# Designing a nanobody against an Enterococcus acetyltransferase

The chemical problem at this site was to cover a mixed surface, where leucines lay among histidines, glutamines and glutamates across strands, helices and loops. A binder had to bury nonpolar groups without stranding their polar neighbours. The target was the [ribosomal protein bS18]-alanine N-acetyltransferase of Enterococcus, and the binder was a 124-residue nanobody.

Target sequence: MSNNLDLNQLSQQLWQINAAAYGGSSPWTVTEFLTDLQQTHSHYLLEGNSTPIAFLGFHQVLDEIEITNIATLPDYKRQGLAEKLFNQLFEHADIEKIQQIFLEVRASNLAARCLYEKMHFQVIGERKNYYHSPEENALIMKWKAGNTYG

Starting nanobody: QVQLQESGGGLVQAGGSLRLSCAASEHTVSLAITGWFRQAPGKEREFVAAILVFLDSTYYADSVKGRFTISRDNAKRTQYLQMSSLKPEDTAVYYCAAESIVSATISSDNARYWGQGTQVTVSS

Predicted structure:
Amino acid sequence: MSNNLDLNQLSQQLWQINAAAYGGSSPWTVTEFLTDLQQTHSHYLLEGNSTPIAFLGFHQVLDEIEITNIATLPDYKRQGLAEKLFNQLFEHADIEKIQQIFLEVRASNLAARCLYEKMHFQVIGERKNYYHSPEENALIMKWKAGNTYG
Amino acid sequence: QVQLQESGGGLVQAGGSLRLSCAASEHTVSLAITGWFRQAPGKEREFVAAILVFLDSTYYADSVKGRFTISRDNAKRTQYLQMSSLKPEDTAVYYCAAESIVSATISSDNARYWGQGTQVTVSS
């Protein structure tokens, strides 16, 4: 018999991290985080001690993962937290026999793209006008099994 | 890998108290959920208590609510299960468990890391 977590507070904390990381405007609302947290294919990796300061959310279906959100509080950037979250994701992917991980990123977000290339994601495509406010293309990036570094 | 080690089990009289400890090895994994399961002879492993680390939120099986308290000391990588008003039906092997990933439910199927267990025996 399982027990369901009360995820309302977590959804608010994830929103707060996301909003701070994106200059006051989170791509997802609190309600969207809460709805996502309640889905069986949704999973979250967290960093922090008593309160989360960084996270990576993802969907897992069969042998594939799609990263949905990744954010670190601005005051804690440049401490390797995003890399730590990716390394934990890769460890999970190895155990679960995941073959591929996907993400989307704004074409202009050079810092994020550099990080993802460092984590061995490669650009495999582009979706025109995927983002809004402002309108912008997304790069689709993929990680393949066998590129993990533990 | 995270290695978990329970301690504090033993024999106790009904109505008594016992505190279990679970120490985690040094690791690079950020544990998001830690907790306890128990298994009595001839029964399936059942959920006892858990803590969602980043929210300081605790969860208890109905059979232990009000009698057991889970807590943690993050600096020591240790969690505790304070058991009070113990009953003979609390007799079981108690397993510490942990997971780095937050999902919608707590179950033994979701826990990645497990200790070897510690025996708690409550006599009449």

All structures and binding effects described here were computed, not measured. Numbering runs sequentially along each chain, without an antibody scheme. Each trial edited the nanobody and was compared with the incumbent, the best design up to that point.

## Trial 1

Ile51 to Val, Ser100 to His and Ala104 to Ser together outperformed the starting design in silico and were carried forward. In CDR3, His100 packed against target Leu45, which serine had only grazed. Ser104 kept alanine's backbone hydrogen bond to target Leu5 and its packing on Gln38, while CDR2 position 51 had no steady contact with either side chain. Fuller coverage of Leu45 may have helped, but no edit was tested alone.

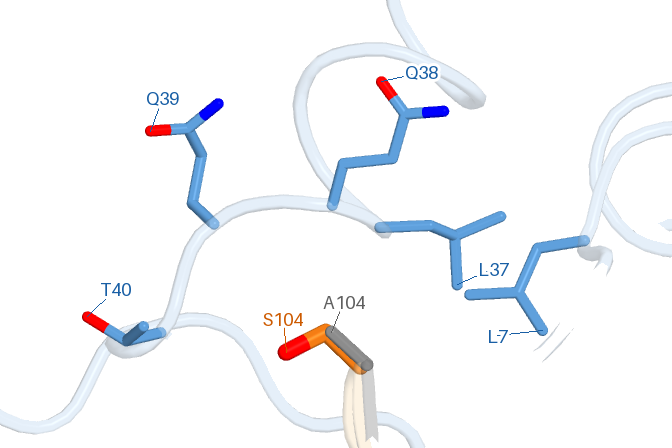
Ala104 to Ser near target Leu37, Gln38 and Gln39, with the old side chain gray, the new one orange and target residues blue. Each close-up shows one of several predicted models, with close polar atoms joined by dashes; the description keeps to bonds found in a majority of the models.

## Trial 2

Leu52 to Asn with Ile101 to Val was predicted to be advantageous, giving a new incumbent. Leu52 had scarcely reached target Leu7, whereas Asn52 hydrogen-bonded to the backbone of target Asn4. Val101 stayed against target His43 and His92 but left Leu45. Some packing by binder Phe47, Phe54 and Tyr59 disappeared, while CDR1 Thr28 met target Asn87 and Val29 met Gln88 and Glu91. The benefit may have come from this broader reseating.

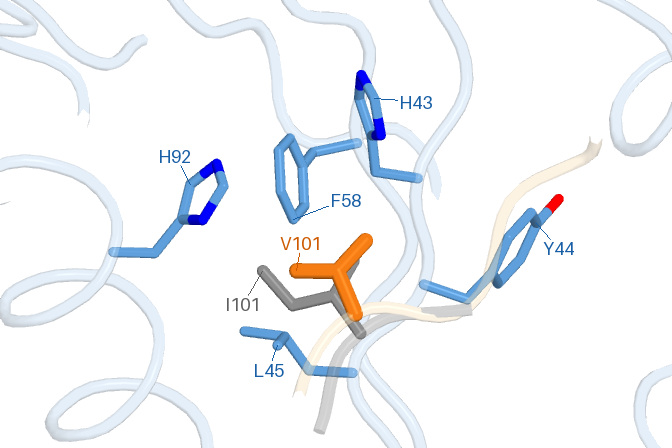
Ile101 to Val beside target His43, Leu45 and His92.

## Trial 3

Phe54 to Lys was expected to give a much weaker binder and was discarded. The CDR2 ring had lain across target strand residues Leu46, Glu47 and Gly48. Lysine kept the Leu46 contact and formed a salt bridge with Glu47, but no longer covered Gly48, and binder Ser30 lost its hydrogen bond to Glu47. An ion pair apparently could not replace a broad, flat surface.

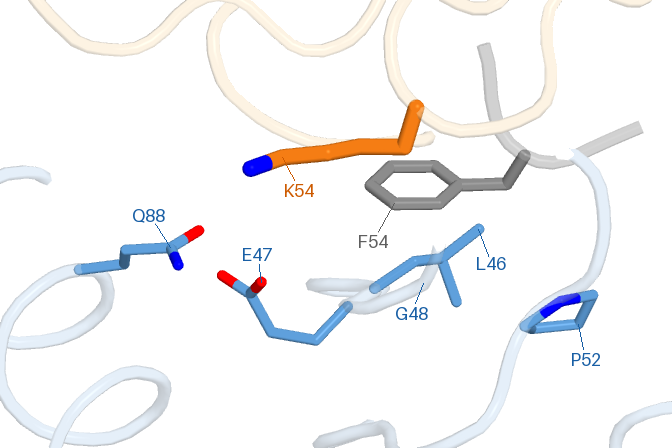
Phe54 to Lys near target Leu46, Glu47 and Gly48.

## Trial 4

With Phe54 to Met, predicted affinity was far lower than the incumbent's. Methionine touched the same strand residues and also target Pro52, although binder Val101 lost target His92 and binder Ser108 lost Asn4. Since neither flexible replacement had served, the position probably needed the rigid aromatic ring, beyond hydrophobicity alone.

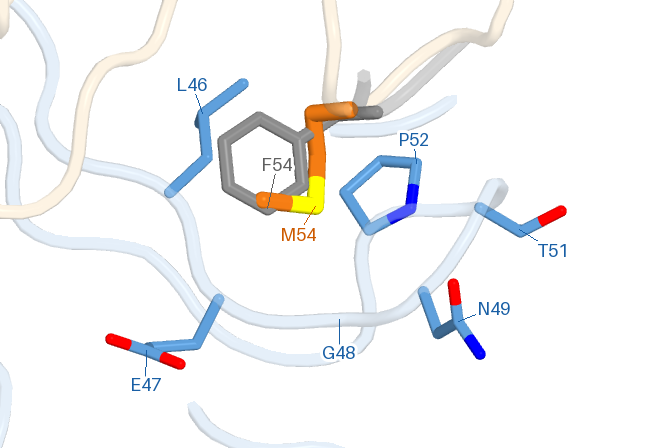
Phe54 to Met near target Leu46, Glu47, Gly48 and Pro52.

## Trial 5

Val101 to Leu with Ser108 to Arg underperformed in silico and was not kept. Leucine added target Leu45 and Phe58 to valine's histidine contacts. Arginine, however, found no steady partner where serine had hydrogen-bonded to target Asn4, and binder Tyr59 also let go of Asn4. Extra packing did not secure a gain, though either edit could have been responsible.

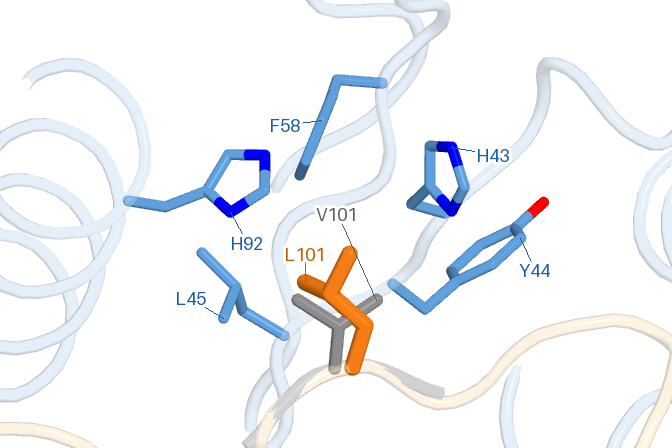
Val101 to Leu among target His43, Leu45, Phe58 and His92.

## Trial 6

Val53 to Trp was predicted to be severely damaging, and the incumbent stood. In CDR2, Val53 had shared a backbone hydrogen bond with target Ser50. The variant could not be placed reliably on the target, so its contacts were unknown. The bulky indole may have disturbed the loop bearing binder Phe54.

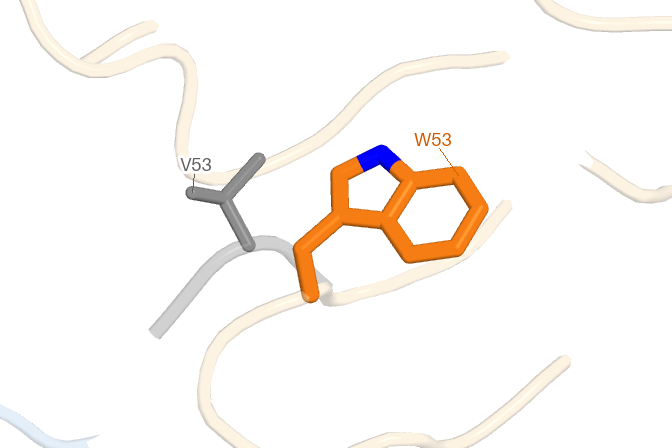
Val53 to Trp, with no target residue close enough to be drawn.

## Trial 7

For Ser30 to Asp with Ser108 to Thr, the predicted effect was negative, and both were dropped. Serine's hydrogen bond to target Glu47 gave way to a carboxylate near that same acid, a likely repulsion despite a new salt bridge to target Lys84. Thr108 lost the hydrogen bonds to target Asn4, so the cost could not be assigned to aspartate alone.

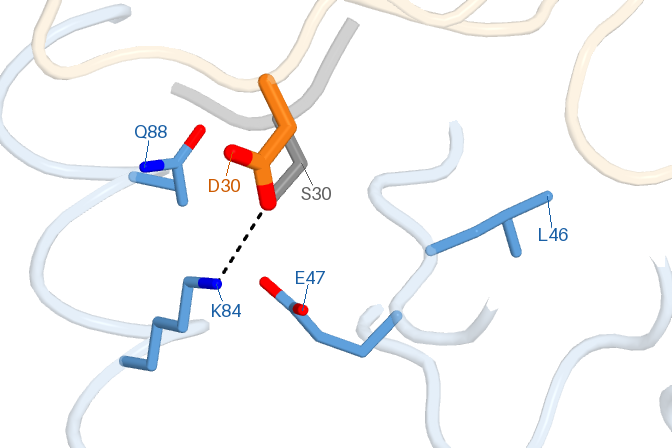
Ser30 to Asp near target Glu47, Lys84 and Gln88.

## Trial 8

Ser107 to Thr outperformed the incumbent in silico and replaced it. This CDR3 serine had brushed target Ser2, Asn3 and Asn4, and threonine brushed only Asn3. Binder Ser108 and Asp109 lost their hydrogen bonds to target Asn4 and Ser2, respectively, suggesting that these were dispensable. The contacts did not explain the gain.

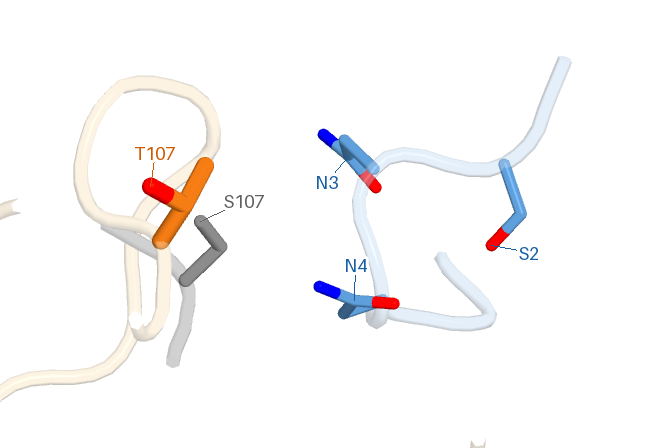
Ser107 to Thr beside target Ser2, Asn3 and Asn4.

## Trial 9

Leu55 to Gly was expected to produce a far weaker binder and was rejected. The CDR2 leucine had rested on Gln9 and Leu10 in a target helix. Glycine removes that nonpolar cover and loosens the backbone. Either could have mattered, but the modelled complex was too uncertain to tell.

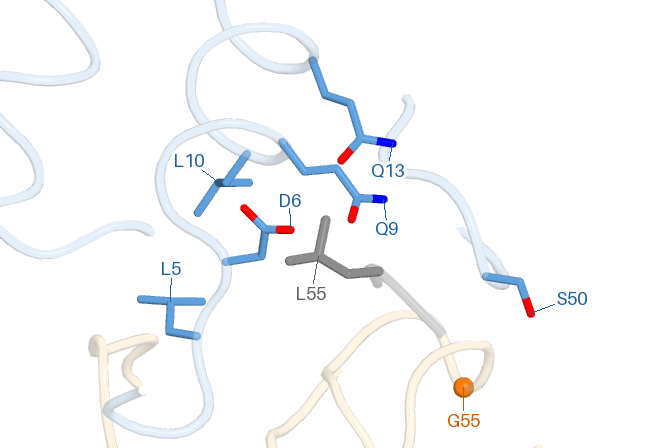
Leu55 to Gly near target Gln9 and Leu10, with the variant laid onto the earlier design's pose.

## Trial 10

Combining Ser30 to Asp, Val53 to Thr and Thr105 to Val lowered predicted affinity sharply, leaving the incumbent in place. Asp30 again paired with target Lys84 while sitting near Glu47, and this time lost the backbone hydrogen bond to Gln88. Thr53, like valine, only skimmed target Ser50. In CDR3, Val105 packed on target Ser2 instead of Thr40. Charge repulsion was again plausible, but was not isolated.

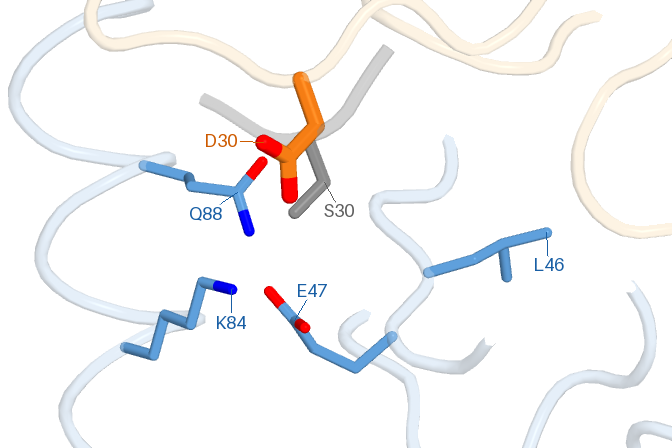
Ser30 to Asp near target Leu46, Glu47, Lys84 and Gln88.

## Trial 11

Ser30 to His, Phe54 to Ser and Val101 to Met together underperformed badly in silico and were abandoned. No trustworthy binding arrangement emerged. The edits changed the residues facing target Glu47, the surrounding strand, and His43 and His92 all at once. Losing the ring fitted the earlier results at position 54, without being established as the cause.

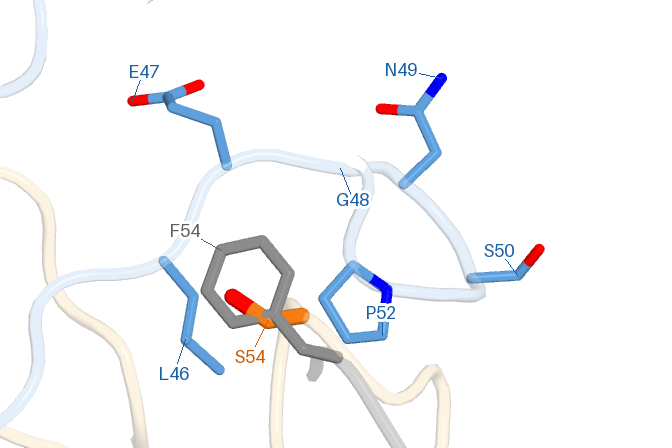
Phe54 to Ser near target Leu46, Glu47 and Gly48.

## Trial 12

The predicted effect of Val29 to Thr was strongly negative, so valine remained. It had packed against target helix residues Gln88 and Glu91, whose polar tips sit on nonpolar stems. Threonine has nearly the same shape but exchanges a methyl for a hydroxyl, which may have been costly to bury. This remained tentative because the variant's placement was uncertain.

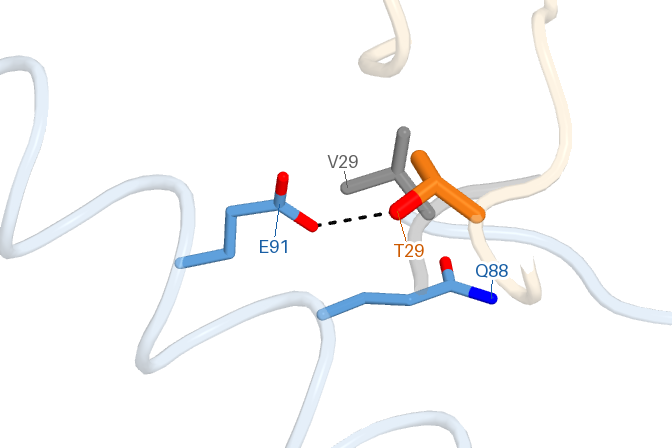
Val29 to Thr beside target Gln88 and Glu91.

## Trial 13

Val53 to Trp with Ile106 to Leu was predicted to be highly damaging and was set aside. Tryptophan, now in a modelled complex, made only valine's marginal contact with target Ser50. Leu106 lost isoleucine's slight touch on target His43, and binder Thr28 left target Asn87. Such small changes explained little, leaving an effect on loop shape possible.

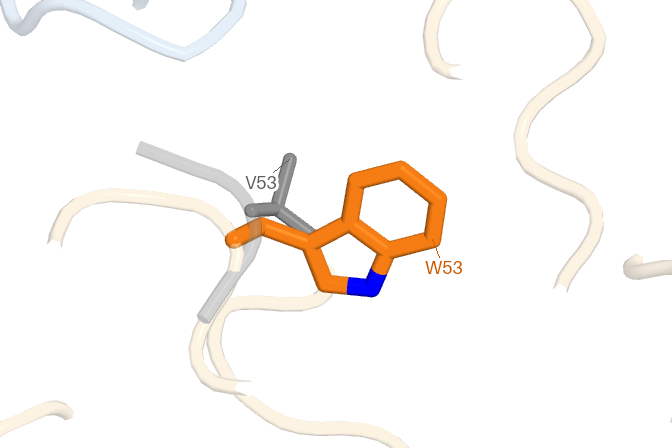
Val53 to Trp, shown without target residues because none lies close enough.

## Trial 14

Val53 to Trp with Ser103 to Thr also gave much lower predicted affinity and was not adopted. Trp53 again hardly met target Ser50, and CDR3 Thr103 only grazed target His43, where serine had packed. Binder Asn74 lost target Asn49, and binder Thr105 lost Thr40. Because tryptophan had been unfavorable alone, the trial revealed little about Thr103.

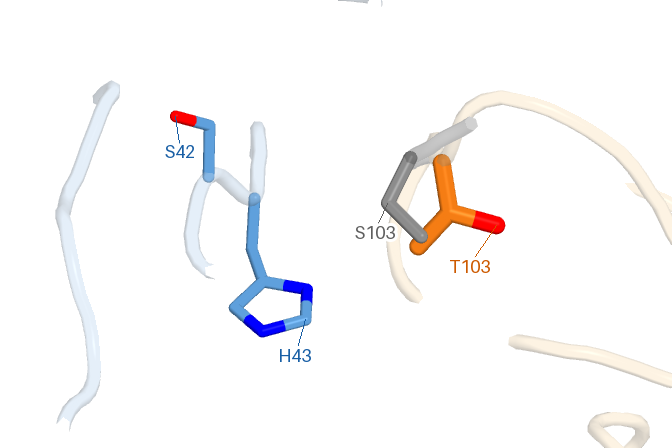
Ser103 to Thr beside target Ser42 and His43.

## Trial 15

Val29 to Leu, Ser30 to Leu and Ser104 to Thr were together expected to make a much weaker binder, and the incumbent was retained. Leu29 still packed on target Gln88 and Glu91. Leu30 lay against target Glu47 without serine's hydrogen bonds to it and to Gln88. Thr104 gave up serine's hydrogen bonds to the backbone of target Leu37 and Gln38. Unsatisfied polar groups were a plausible cost, though no single edit could be blamed.

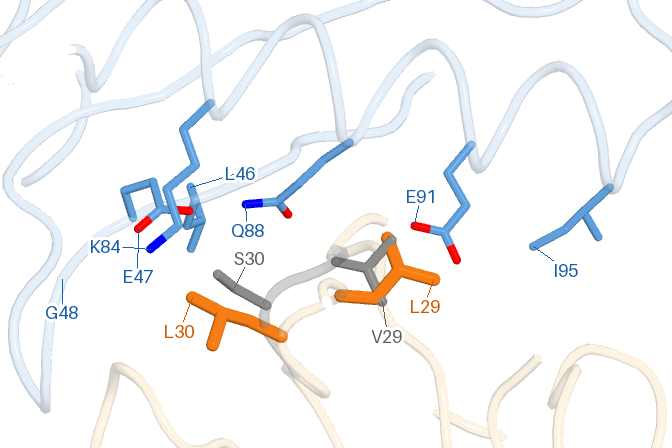
Ser30 to Leu and Val29 to Leu near target Glu47, Gln88 and Glu91.

## The resulting design

The best design came from trial 8 and carried Ile51 to Val, Leu52 to Asn, Ser100 to His, Ile101 to Val, Ala104 to Ser and Ser107 to Thr. It far outperformed the start in silico, with a confidently modelled interface.

Final nanobody: QVQLQESGGGLVQAGGSLRLSCAASEHTVSLAITGWFRQAPGKEREFVAAVNVFLDSTYYADSVKGRFTISRDNAKRTQYLQMSSLKPEDTAVYYCAAEHVVSSTITSDNARYWGQGTQVTVSS

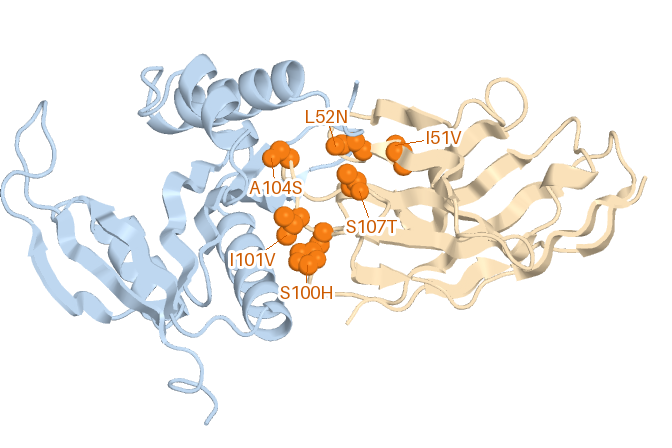
The final complex, with the target pale blue, the binder pale orange and side chains that differ from the start as orange spheres.

## What the target wanted from a binder

The predictions favored an aromatic ring at binder position 54 over target Leu46, Glu47 and Gly48, leucine at 55 against Gln9 and Leu10, and a compact nonpolar valine at 29 against Gln88 and Glu91. Single edits supported these preferences, along with threonine over serine at 107.

Evidence from combined edits, which was less direct, favored a small neutral hydrogen-bond donor at binder position 30 for target Glu47 and valine at 101 against His43 and His92. In the final model, binder His100 hydrogen-bonded to target His92 and binder Ser104 to the backbone of Leu37 and Gln38. Binder Val102 paired with the backbone of target Tyr44, and binder Arg112 formed a salt bridge with Glu96, although neither was varied.

The predictions argued against replacing the ring at 54, stripping the side chain from 55, making 29 polar or placing tryptophan at 53, and more tentatively against an acid at 30. An added salt bridge or extra packing was not enough to raise predicted affinity when existing interactions were given up in exchange.